# Mutating an antibody Fv against an AbiEi antitoxin

The target was the bacterial transcriptional regulator AbiEi, the antitoxin of a type IV toxin–antitoxin system.

Target sequence: MLYTYEDAVTKFGSKYLLKKAVGEGDLFQQEKGVYSDTKYVPTLQIISMKYPKAVFTMDSAFYYHGLTDVIPEKYCIATDRDAAKICKKNIIQIFENKNLLNLGVEQMEREGCVINIYSKERMLVELLRRKSKLPFDYYKEILLNYRDMIHDLDIPLIQDYAYEVPKTSMIMELLQLEVL

Starting Fv, numbered sequentially along each chain: VH: QVQLQQSDAELVKPGASVKISCKASGYDFEEPSMHWAKQKPEQGLEWIGYILLLWDLTKYNEKFKGKATLTADKSSSTAYMQLNSLTSEDSAVYFCKRGRIHHWGQGTTLTVSS VL: DIQMTQSPASLSVSVGETVTITCRASENINNRVAWYQQKQGKSPQLLVYAASNLADGVPSRFSGSGSGTQYSLKINSLQSEDFGSYYCQHNYKQMLTFGGGTRLEIK

Backbone model:
């Protein structure tokens, strides 16, 4: 079980007793402000606990959906444009407009927790929208995997998402020329 | 503003075909999908399929492949559903529906009787 | 295919009571659930979309909730105009599947 600093202090009664419990192996400090009953906790669970409103996107979402075999070196999450900056070496934070943050969000069970992640339909729109910022071979690999599964996806919904995000005309043209 | 006007009730004989129309107004007819659903008396709703003119796509519920054919006429903003080889099991109210969860037509009652 | 099991099939209740109608999906449908009301002889009318969002013009006595595989429509303080049939519908994985419906009768 994971605890915030505040929850851990409450559980043990004081800052002193919390420090003592960690020193005696009764509780494990995973990082600053994060404590656990077990020594080993998947990093994904820690991120999900610390950033419960964040949505997994880009490299993480492509990999978790099976659209690439490239294992991401960092966790890619989208947050509200007004959210605090995350200064962690293993996290890439993408700021998203408030009205777009929850567009196409679904839940996925992974590594013993439930994460918020953009659907395959939303991620196709993100792939096309960000084409110019992705390495060519990486973009083409993911695009080809989408082409193989496009008829299993909700095409009217992909179109709806394309109309909701910036660069609609470019996305619709790329859908026509490269995917459909 | 959005209106979906379906054709009048039909009484047809078994083995015949029928074509039900759905005239759309108040929006860009080609952009959203047009769906069709079937409702038998005192029973639930069944999705038949959709047509999406923007991408020239037609998708059917497997149960209705071969039974239903979805078409549309851009110039008249009218969607059509043709039902073939009619039997009494095809007697139902048929609805057109814009998009995935929004506006519905008023329904067209089809009666298949000898 | 994702199945929607709606319950109860029918319900007879008095004006002023609170009613809950449920839908169970055979797998996680990620809140892609709509609820419709259908009066006899009429087309369905949207009540709730995306599991919990009330459609425009729908009275606040209606509410939707749920996640994963379990979803509910709640009607507080039932009014006489609320009788009719109610349907849940998922729109997940390019399928539009309706629940079997609930006929709500007012005593």
């Amino acid at each position: 079980m994971l605890y915030t600093y505040e929850d851990a202090v409450t559980k043990f009664g004081s800052k002193y007793l919390l420090k003592k419990a960690v020193g005696e192996g009764d509780l494990f400090q995973q990082e600053k402000g994060v404590y656990s009953d077990t020594k080993y906790v998947p990093t994904l669970q820690i991120i999900s606990m610390k950033y419960p409103k964040a949505v997994f996107t880009m490299d993480s979402a492509f990999y978790y959906h099976g659209l690439t075999d490239v294992i991401p070196e960092k966790y890619c999450i989208a947050t509200d444009r007004d959210a605090a900056k995350i200064c962690k070496k293993n996290i890439i934070q993408i700021f998203e407009n408030k009205n777009l943050l929850n567009l196409g969000v679904e839940q996925m069970e992974r590594e013993g927790c439930v994460i918020n992640i953009y659907s395959k339909e939303r991620m196709l729109v993100e792939l096309l929208r960000r084409k110019s910022k992705l390495p060519f071979d990486y973009y083409k690999e993911i695009l080809l995997n989408y082409r193989d599964m496009i008829h299993d996806l909700d095409i009217p919904l992909i179109q709806d998402y394309a109309y909701e995000v910036p660069k609609t005309s470019m996305i619709m043209e790329l859908l026509q020329l490269e995917v459909l | 503003q959005v209106q979906l006007q379906q054709s009048d009730a039909e009484l047809v004989k078994p083995g015949a075909s029928v074509k039900i129309s759905c005239k759309a107004s108040g929006y860009d007819f080609e952009e959203p999908s047009m769906h069709w659903a079937k409702q038998k008396p005192e029973q639930g709703l069944e999705w038949i399929g959709y047509i999406l003119l923007l991408w020239d796509l037609t998708k059917y519920n497997e149960k209705f492949k071969g039974k239903a054919t979805l078409t549309a006429d851009k110039s008249s903003s009218t969607a059509y559903m043709q039902l073939n080889s009619l039997t009494s099991e095809d007697s139902a109210v048929y609805f057109c529906k814009r998009g995935r969860i929004h506006h519905w037509g008023q329904g067209t009652t089809l009666t298949v009787s000898s | 295919d994702i199945q929607m099991t709606q319950s109860p099939a029918s319900l007879s209740v008095s004006v002023g009571e609170t009613v809950t109608i449920t839908c169970r999906a055979s797998e996680n449908i990620n809140n892609r659930v709509a609820w419709y009301q259908q009066k006899q002889g009429k087309s369905p009318q949207l009540l709730v979309y995306a599991a919990s969002n009330l459609a425009d013009g729908v009275p606040s006595r209606f509410s939707g909730s749920g996640s994963g595989t379990q979803y509910s429509l709640k009607i507080n303080s039932l009014q006489s105009e609320d009788f009719g049939s109610y349907y849940c519908q998922h729109n997940y994985k390019q399928m539009l599947t309706f629940g079997g419906g609930t006929r709500l009768e007012i005593k």

All structures and binding outcomes described here were predicted by computation, not measured.

## Trial 1

All told, the variant combining VH Ser33 to Asp, VL Arg32 to Trp and VL Tyr92 to Trp was predicted to bind far more weakly than the starting design. VH Ser33 had rested against target Pro156, and VL Arg32 had formed a salt bridge with target Glu121, while VL Tyr92 had no steady partner. The variant could not be placed reliably on the target, and no single mutation could be blamed.

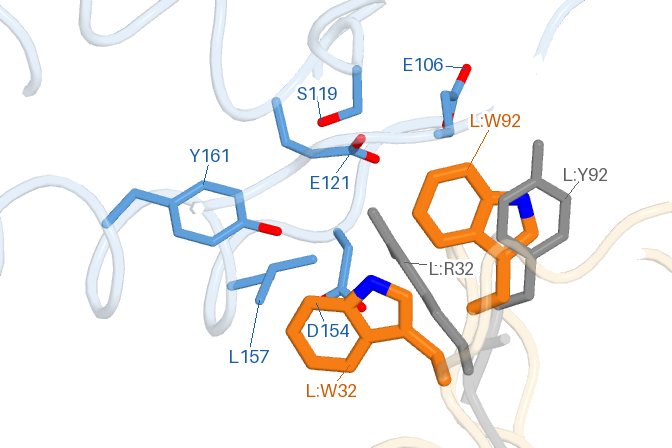
VL Arg32 to Trp and Tyr92 to Trp are overlaid on the earlier pose near target Glu106, Glu121 and Asp154, with old side chains gray, new ones orange and target residues blue. The close-ups each come from a single predicted structure, whose polar contacts are dashed; a bond that most other predictions lack is treated as absent in the text.

## Trial 2

VH Glu30 to Thr probably improved binding, according to the prediction, and the variant became the current lead. The glutamate had made no steady contact, and threonine only grazed target Gln159. Elsewhere, VH Arg100 gained a salt bridge with target Glu164, although hydrogen bonds to target Gln159 and Tyr163 were lost. Removing a negative charge may have suited this acidic surface.

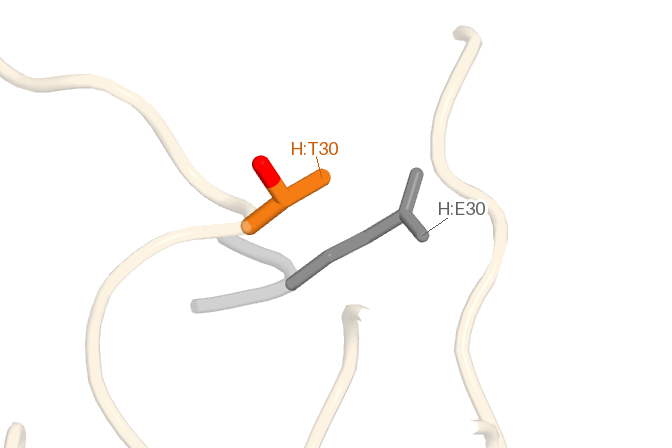
VH Glu30 to Thr is shown with no target residue close enough to draw.

## Trial 3

With VL Asn30 to Asp, the modelled grip on the target loosened. Asparagine had packed against target Glu106, whereas the similarly sized aspartate scarcely reached it, plausibly because the two carboxylates repelled each other.

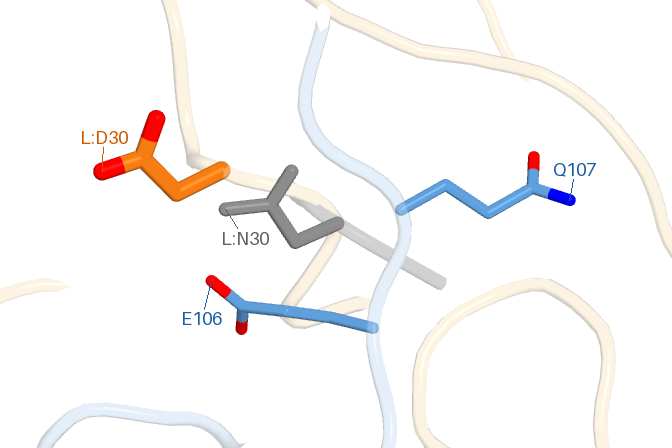
VL Asn30 to Asp is shown beside target Glu106 and Gln107.

## Trial 4

Overall, the variant carrying VH Pro32 to Asp, VH Leu57 to Ile and VL Lys93 to Leu was computed to bind much more weakly than the current lead. VH Pro32 had brushed target Gln159, VL Lys93 had brushed target Asp152, and VH Leu57 had lacked a steady contact. These light contacts did not explain why no dependable binding orientation emerged.

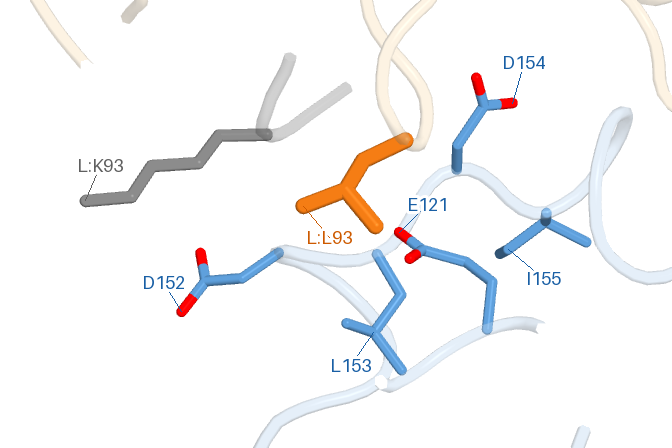
VL Lys93 to Leu is overlaid on the earlier pose near target Glu121, Asp152 and Asp154.

## Trial 5

VH Leu57 to Ser with VL Lys93 to Thr was predicted to impair binding severely. Again the Fv found no convincing position on the target. Both this trial and the previous one removed the positive charge beside target Asp152, a possible cause, but both also changed VH Leu57.

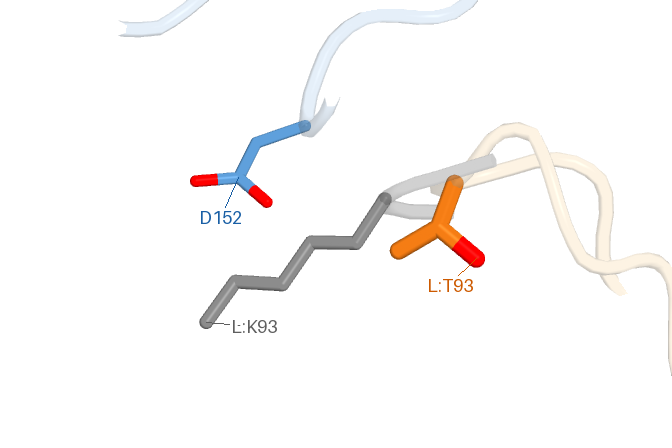
VL Lys93 to Thr is overlaid on the earlier pose beside target Asp152.

## Trial 6

With VH Glu31 to Phe, VH Arg100 to Tyr and VL Asn91 to His, the predicted grip tightened, and all three entered the current lead. The Fv shifted on the target. VH Phe31 kept the backbone hydrogen bond to target Gln159 and packed against Met172 instead of Tyr163. VH Tyr100 gave up arginine's salt bridge with target Glu164, but lay against target Asp154, Pro156 and Leu157, hydrogen bonding to Asp154 and, through its backbone, to Asp160. VL His91 lost asparagine's hydrogen bond to target Asp154.

Aromatic rings covering nonpolar surface may have outweighed the lost polar contacts, although no mutation was tested alone.

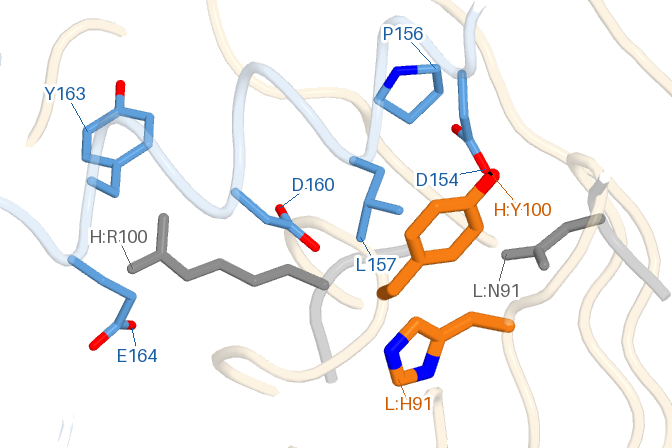
VH Arg100 to Tyr and VL Asn91 to His are shown with target Asp154, Pro156, Leu157, Asp160 and Glu164.

## Trial 7

On balance, the VH Tyr50 to Phe variant was expected to bind about as well as the current lead, and was not retained. Either ring packed against target Pro156, suggesting that the hydroxyl contributed little.

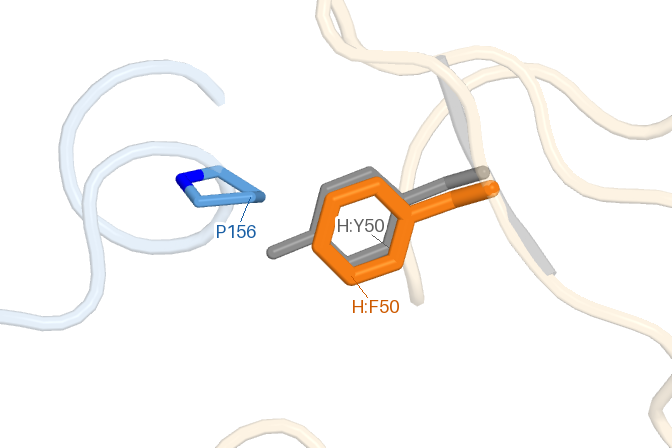
VH Tyr50 to Phe is shown beside target Pro156.

## Trial 8

VH Tyr27 to Leu with VH Tyr100 to Ser probably impaired binding, judging by the model. Neither residue at VH 27 made a steady target contact. VH Ser100 hydrogen bonded to target Asp160 but lost the tyrosine's contacts with Asp154, Pro156 and Leu157, and VH Phe31 lost its hold on target Gln159 and Met172. The missing ring at VH 100 seemed the likelier cause, though VH Tyr27 might have supported its own loop.

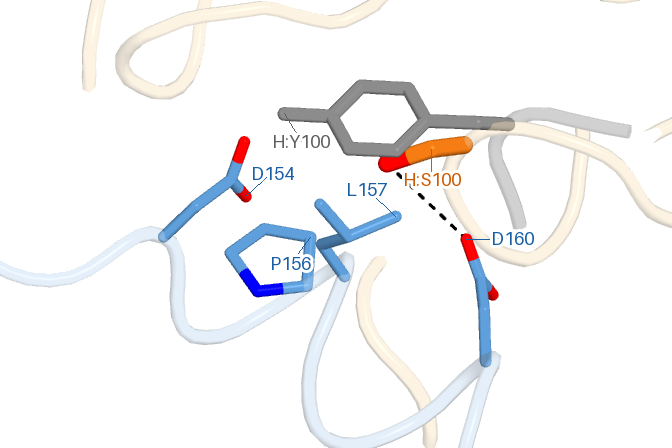
VH Tyr100 to Ser is shown with target Asp154, Pro156, Leu157 and Asp160.

## Trial 9

After VH Gly99 to Asn, VL Asn30 to Gly and VL Leu54 to Ala, the computed grip loosened. VH Asn99 gained a hydrogen bond to target Asp160. However, VL Gly30 lacked the packing against target Glu106, VL Ala54 lost a faint contact with target Asn99, and VL Arg32 let go of target Gly104 and Val105. The new bond apparently could not offset these losses.

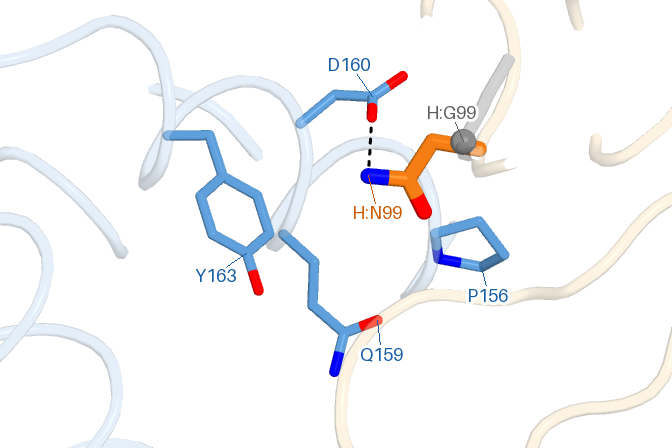
VH Gly99 to Asn is shown near target Gln159, Asp160 and Tyr163.

## Trial 10

All told, the VL Asn53 to Gln variant was predicted to bind more weakly. Asparagine had packed against target Asn99 and hydrogen bonded to its backbone, whereas glutamine lay against target Asn102. The extra methylene presumably carried the amide out of bonding position.

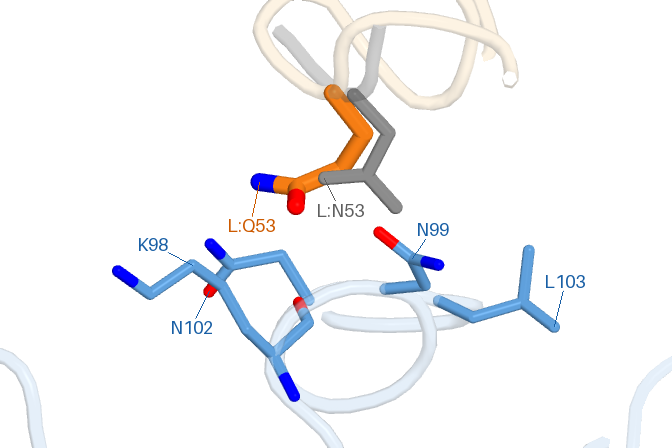
VL Asn53 to Gln is shown near target Asn99 and Asn102.

## Trial 11

VH Trp55 to Leu with VL Arg32 to Lys made little difference to predicted binding, so the current lead stayed. VH Leu55 packed against target Ile155 instead of Leu180. VL Arg32 had touched target Gly104, hydrogen bonded to Ser119 and the Val105 backbone, and formed a salt bridge with Glu106; lysine simply rested against target Leu157. The contacts did not explain why losing that network cost so little.

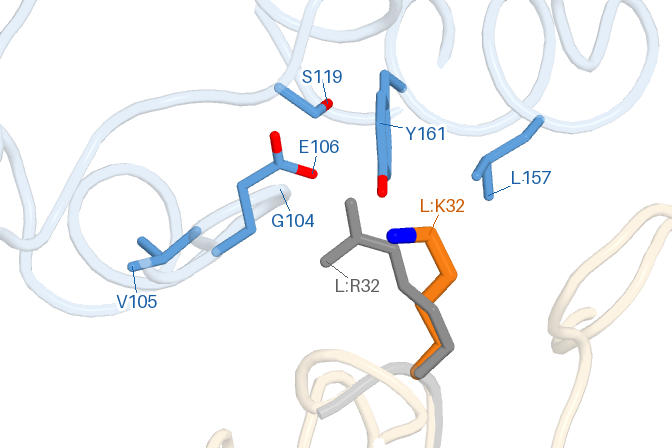
VL Arg32 to Lys is shown with target Gly104, Val105, Glu106, Ser119 and Leu157.

## Trial 12

With VH Ser33 to Arg, VH Leu52 to Phe and VL Ser52 to Asp, the modelled grip loosened sharply. Both original VH residues had packed against target Pro156, while VL Ser52 had skimmed target Asn102. No trustworthy arrangement of the complex emerged, perhaps because the larger VH side chains crowded the proline.

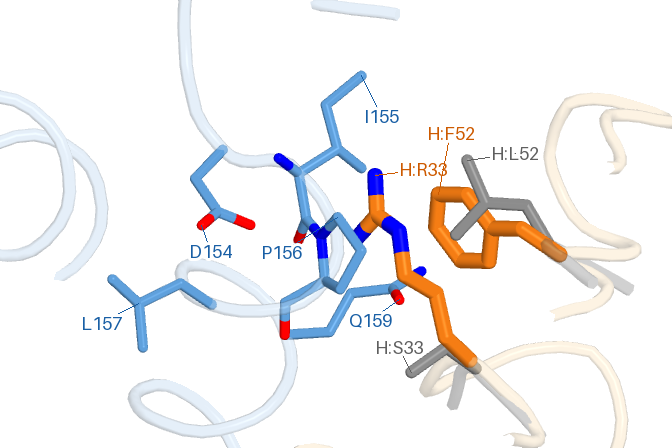
VH Ser33 to Arg and Leu52 to Phe are overlaid on the earlier pose near target Ile155, Pro156 and Gln159.

## Trial 13

Overall, the variant with VH Gly99 to Tyr and VH His102 to Lys was computed to bind more weakly. VH Tyr99 packed against target Asp160, which glycine had only grazed, but VH Lys102 lost histidine's hydrogen bond to target Glu164. The Fv shifted, and VH Ser33 left target Pro156. Either the added bulk or the lost bond could have been responsible.

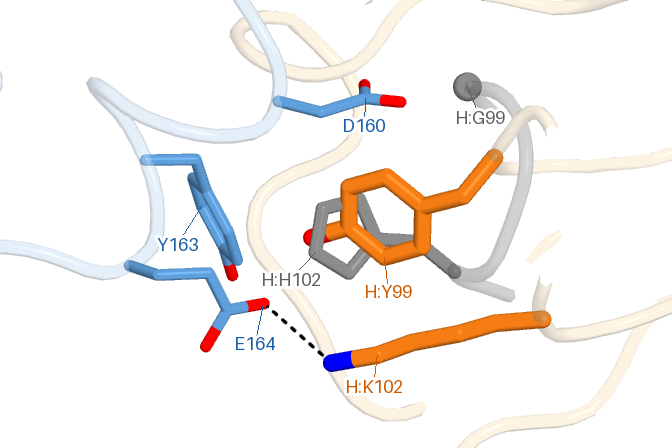
VH Gly99 to Tyr and His102 to Lys are shown with target Asp160, Tyr163 and Glu164.

## Trial 14

VH Ser33 to Ala with VH Gly99 to Trp was predicted to impair binding greatly. Alanine kept the contact with target Pro156 and added a backbone hydrogen bond to Gln159, while tryptophan packed against target Asp160 and Tyr163. However, VH Tyr100 lost its packing and hydrogen bond with target Asp154, suggesting that its bulky new neighbour had displaced it.

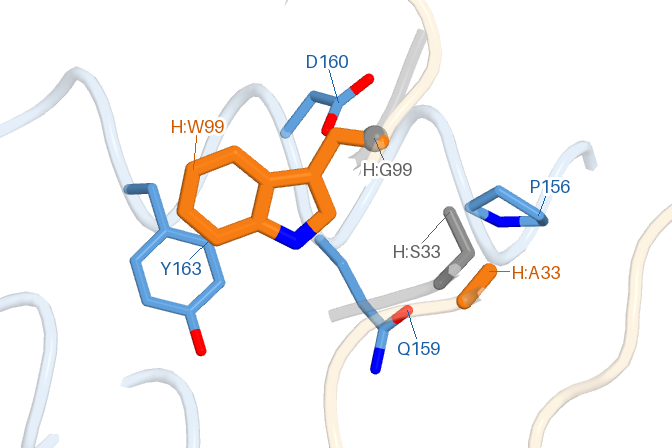
VH Ser33 to Ala and Gly99 to Trp are shown with target Pro156, Gln159, Asp160 and Tyr163.

## Trial 15

With VH Ser33 to Thr and VH Arg98 to Trp, the predicted grip tightened greatly, and both joined the current lead. Threonine preserved the packing against target Pro156 and added backbone and side-chain hydrogen bonds to Gln159. Tryptophan lay against target Tyr163, which arginine had hardly reached. A well-placed hydroxyl and a broad aromatic face may both have helped, but their contributions were not separated.

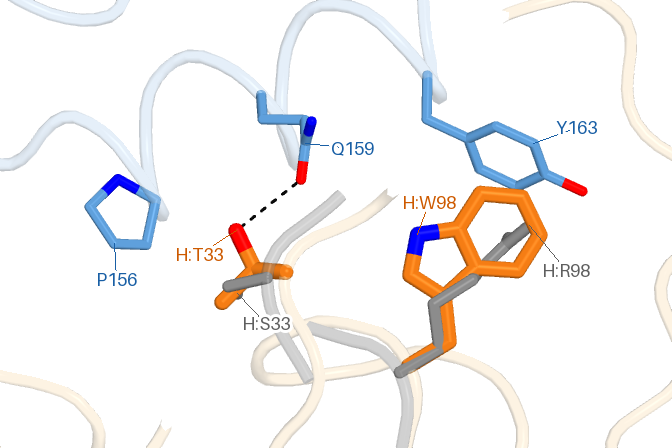
VH Ser33 to Thr and Arg98 to Trp are shown with target Pro156, Gln159 and Tyr163.

## Trial 16

On balance, the variant with VH Trp55 to Val and VH Ile101 to Arg was expected to bind more weakly. Valine retained contact with target Ile155 and Leu180 but not Leu175. Isoleucine had grazed target Asp160, and arginine made only glancing contacts, with no salt bridge. Reduced nonpolar packing or a poorly accommodated arginine could have accounted for the decline.

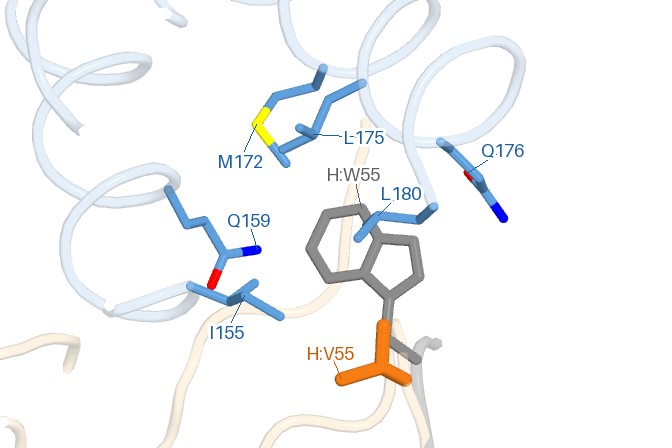
VH Trp55 to Val is shown near target Ile155, Leu175 and Leu180.

## The resulting design and the target's preferences

The best design came from trial 15 and was predicted to bind far more strongly than the starting Fv. It carried VH Glu30 to Thr, Glu31 to Phe, Ser33 to Thr, Arg98 to Trp and Arg100 to Tyr, together with VL Asn91 to His.

Final sequence: VH: QVQLQQSDAELVKPGASVKISCKASGYDFTFPTMHWAKQKPEQGLEWIGYILLLWDLTKYNEKFKGKATLTADKSSSTAYMQLNSLTSEDSAVYFCKWGYIHHWGQGTTLTVSS VL: DIQMTQSPASLSVSVGETVTITCRASENINNRVAWYQQKQGKSPQLLVYAASNLADGVPSRFSGSGSGTQYSLKINSLQSEDFGSYYCQHHYKQMLTFGGGTRLEIK

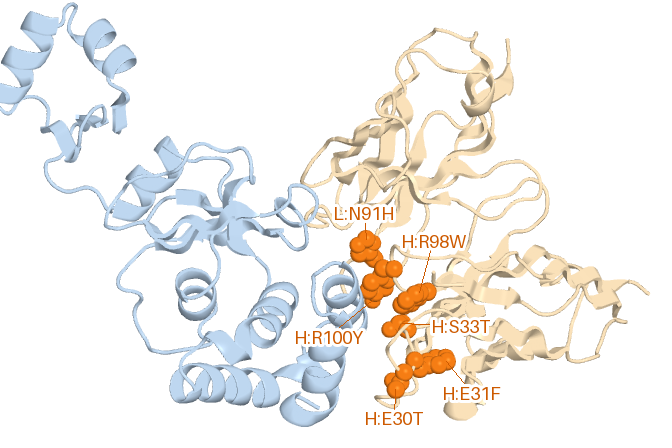
The final complex is shown with the target pale blue, the Fv pale orange and the mutated side chains as orange spheres.

The predictions favored aromatic side chains along the target's largely helical stretch from Asp154 to Leu180: VH Tyr100 over Asp154, Pro156 and Leu157, VH Trp98 against Tyr163, and the unchanged VH Phe29 against Tyr163, Thr168 and Met172. Beside target Pro156, they favored a small hydrogen-bonding threonine at VH 33 and accepted either Tyr or Phe at VH 50. VH Trp55 covered a nonpolar patch, while VL Arg32 and the short amide of VL Asn53 bonded to the target backbone, although Leu at VH 55 with Lys at VL 32 was tolerated.

The predictions disfavored acidic residues at position 30 of either chain and a longer amide at VL 53. On the less certain evidence of combined mutations, they also argued against replacing VH Gly99, placing a charge at VH 33, shrinking VH Tyr100, or changing VH Leu57 and VL Lys93 together.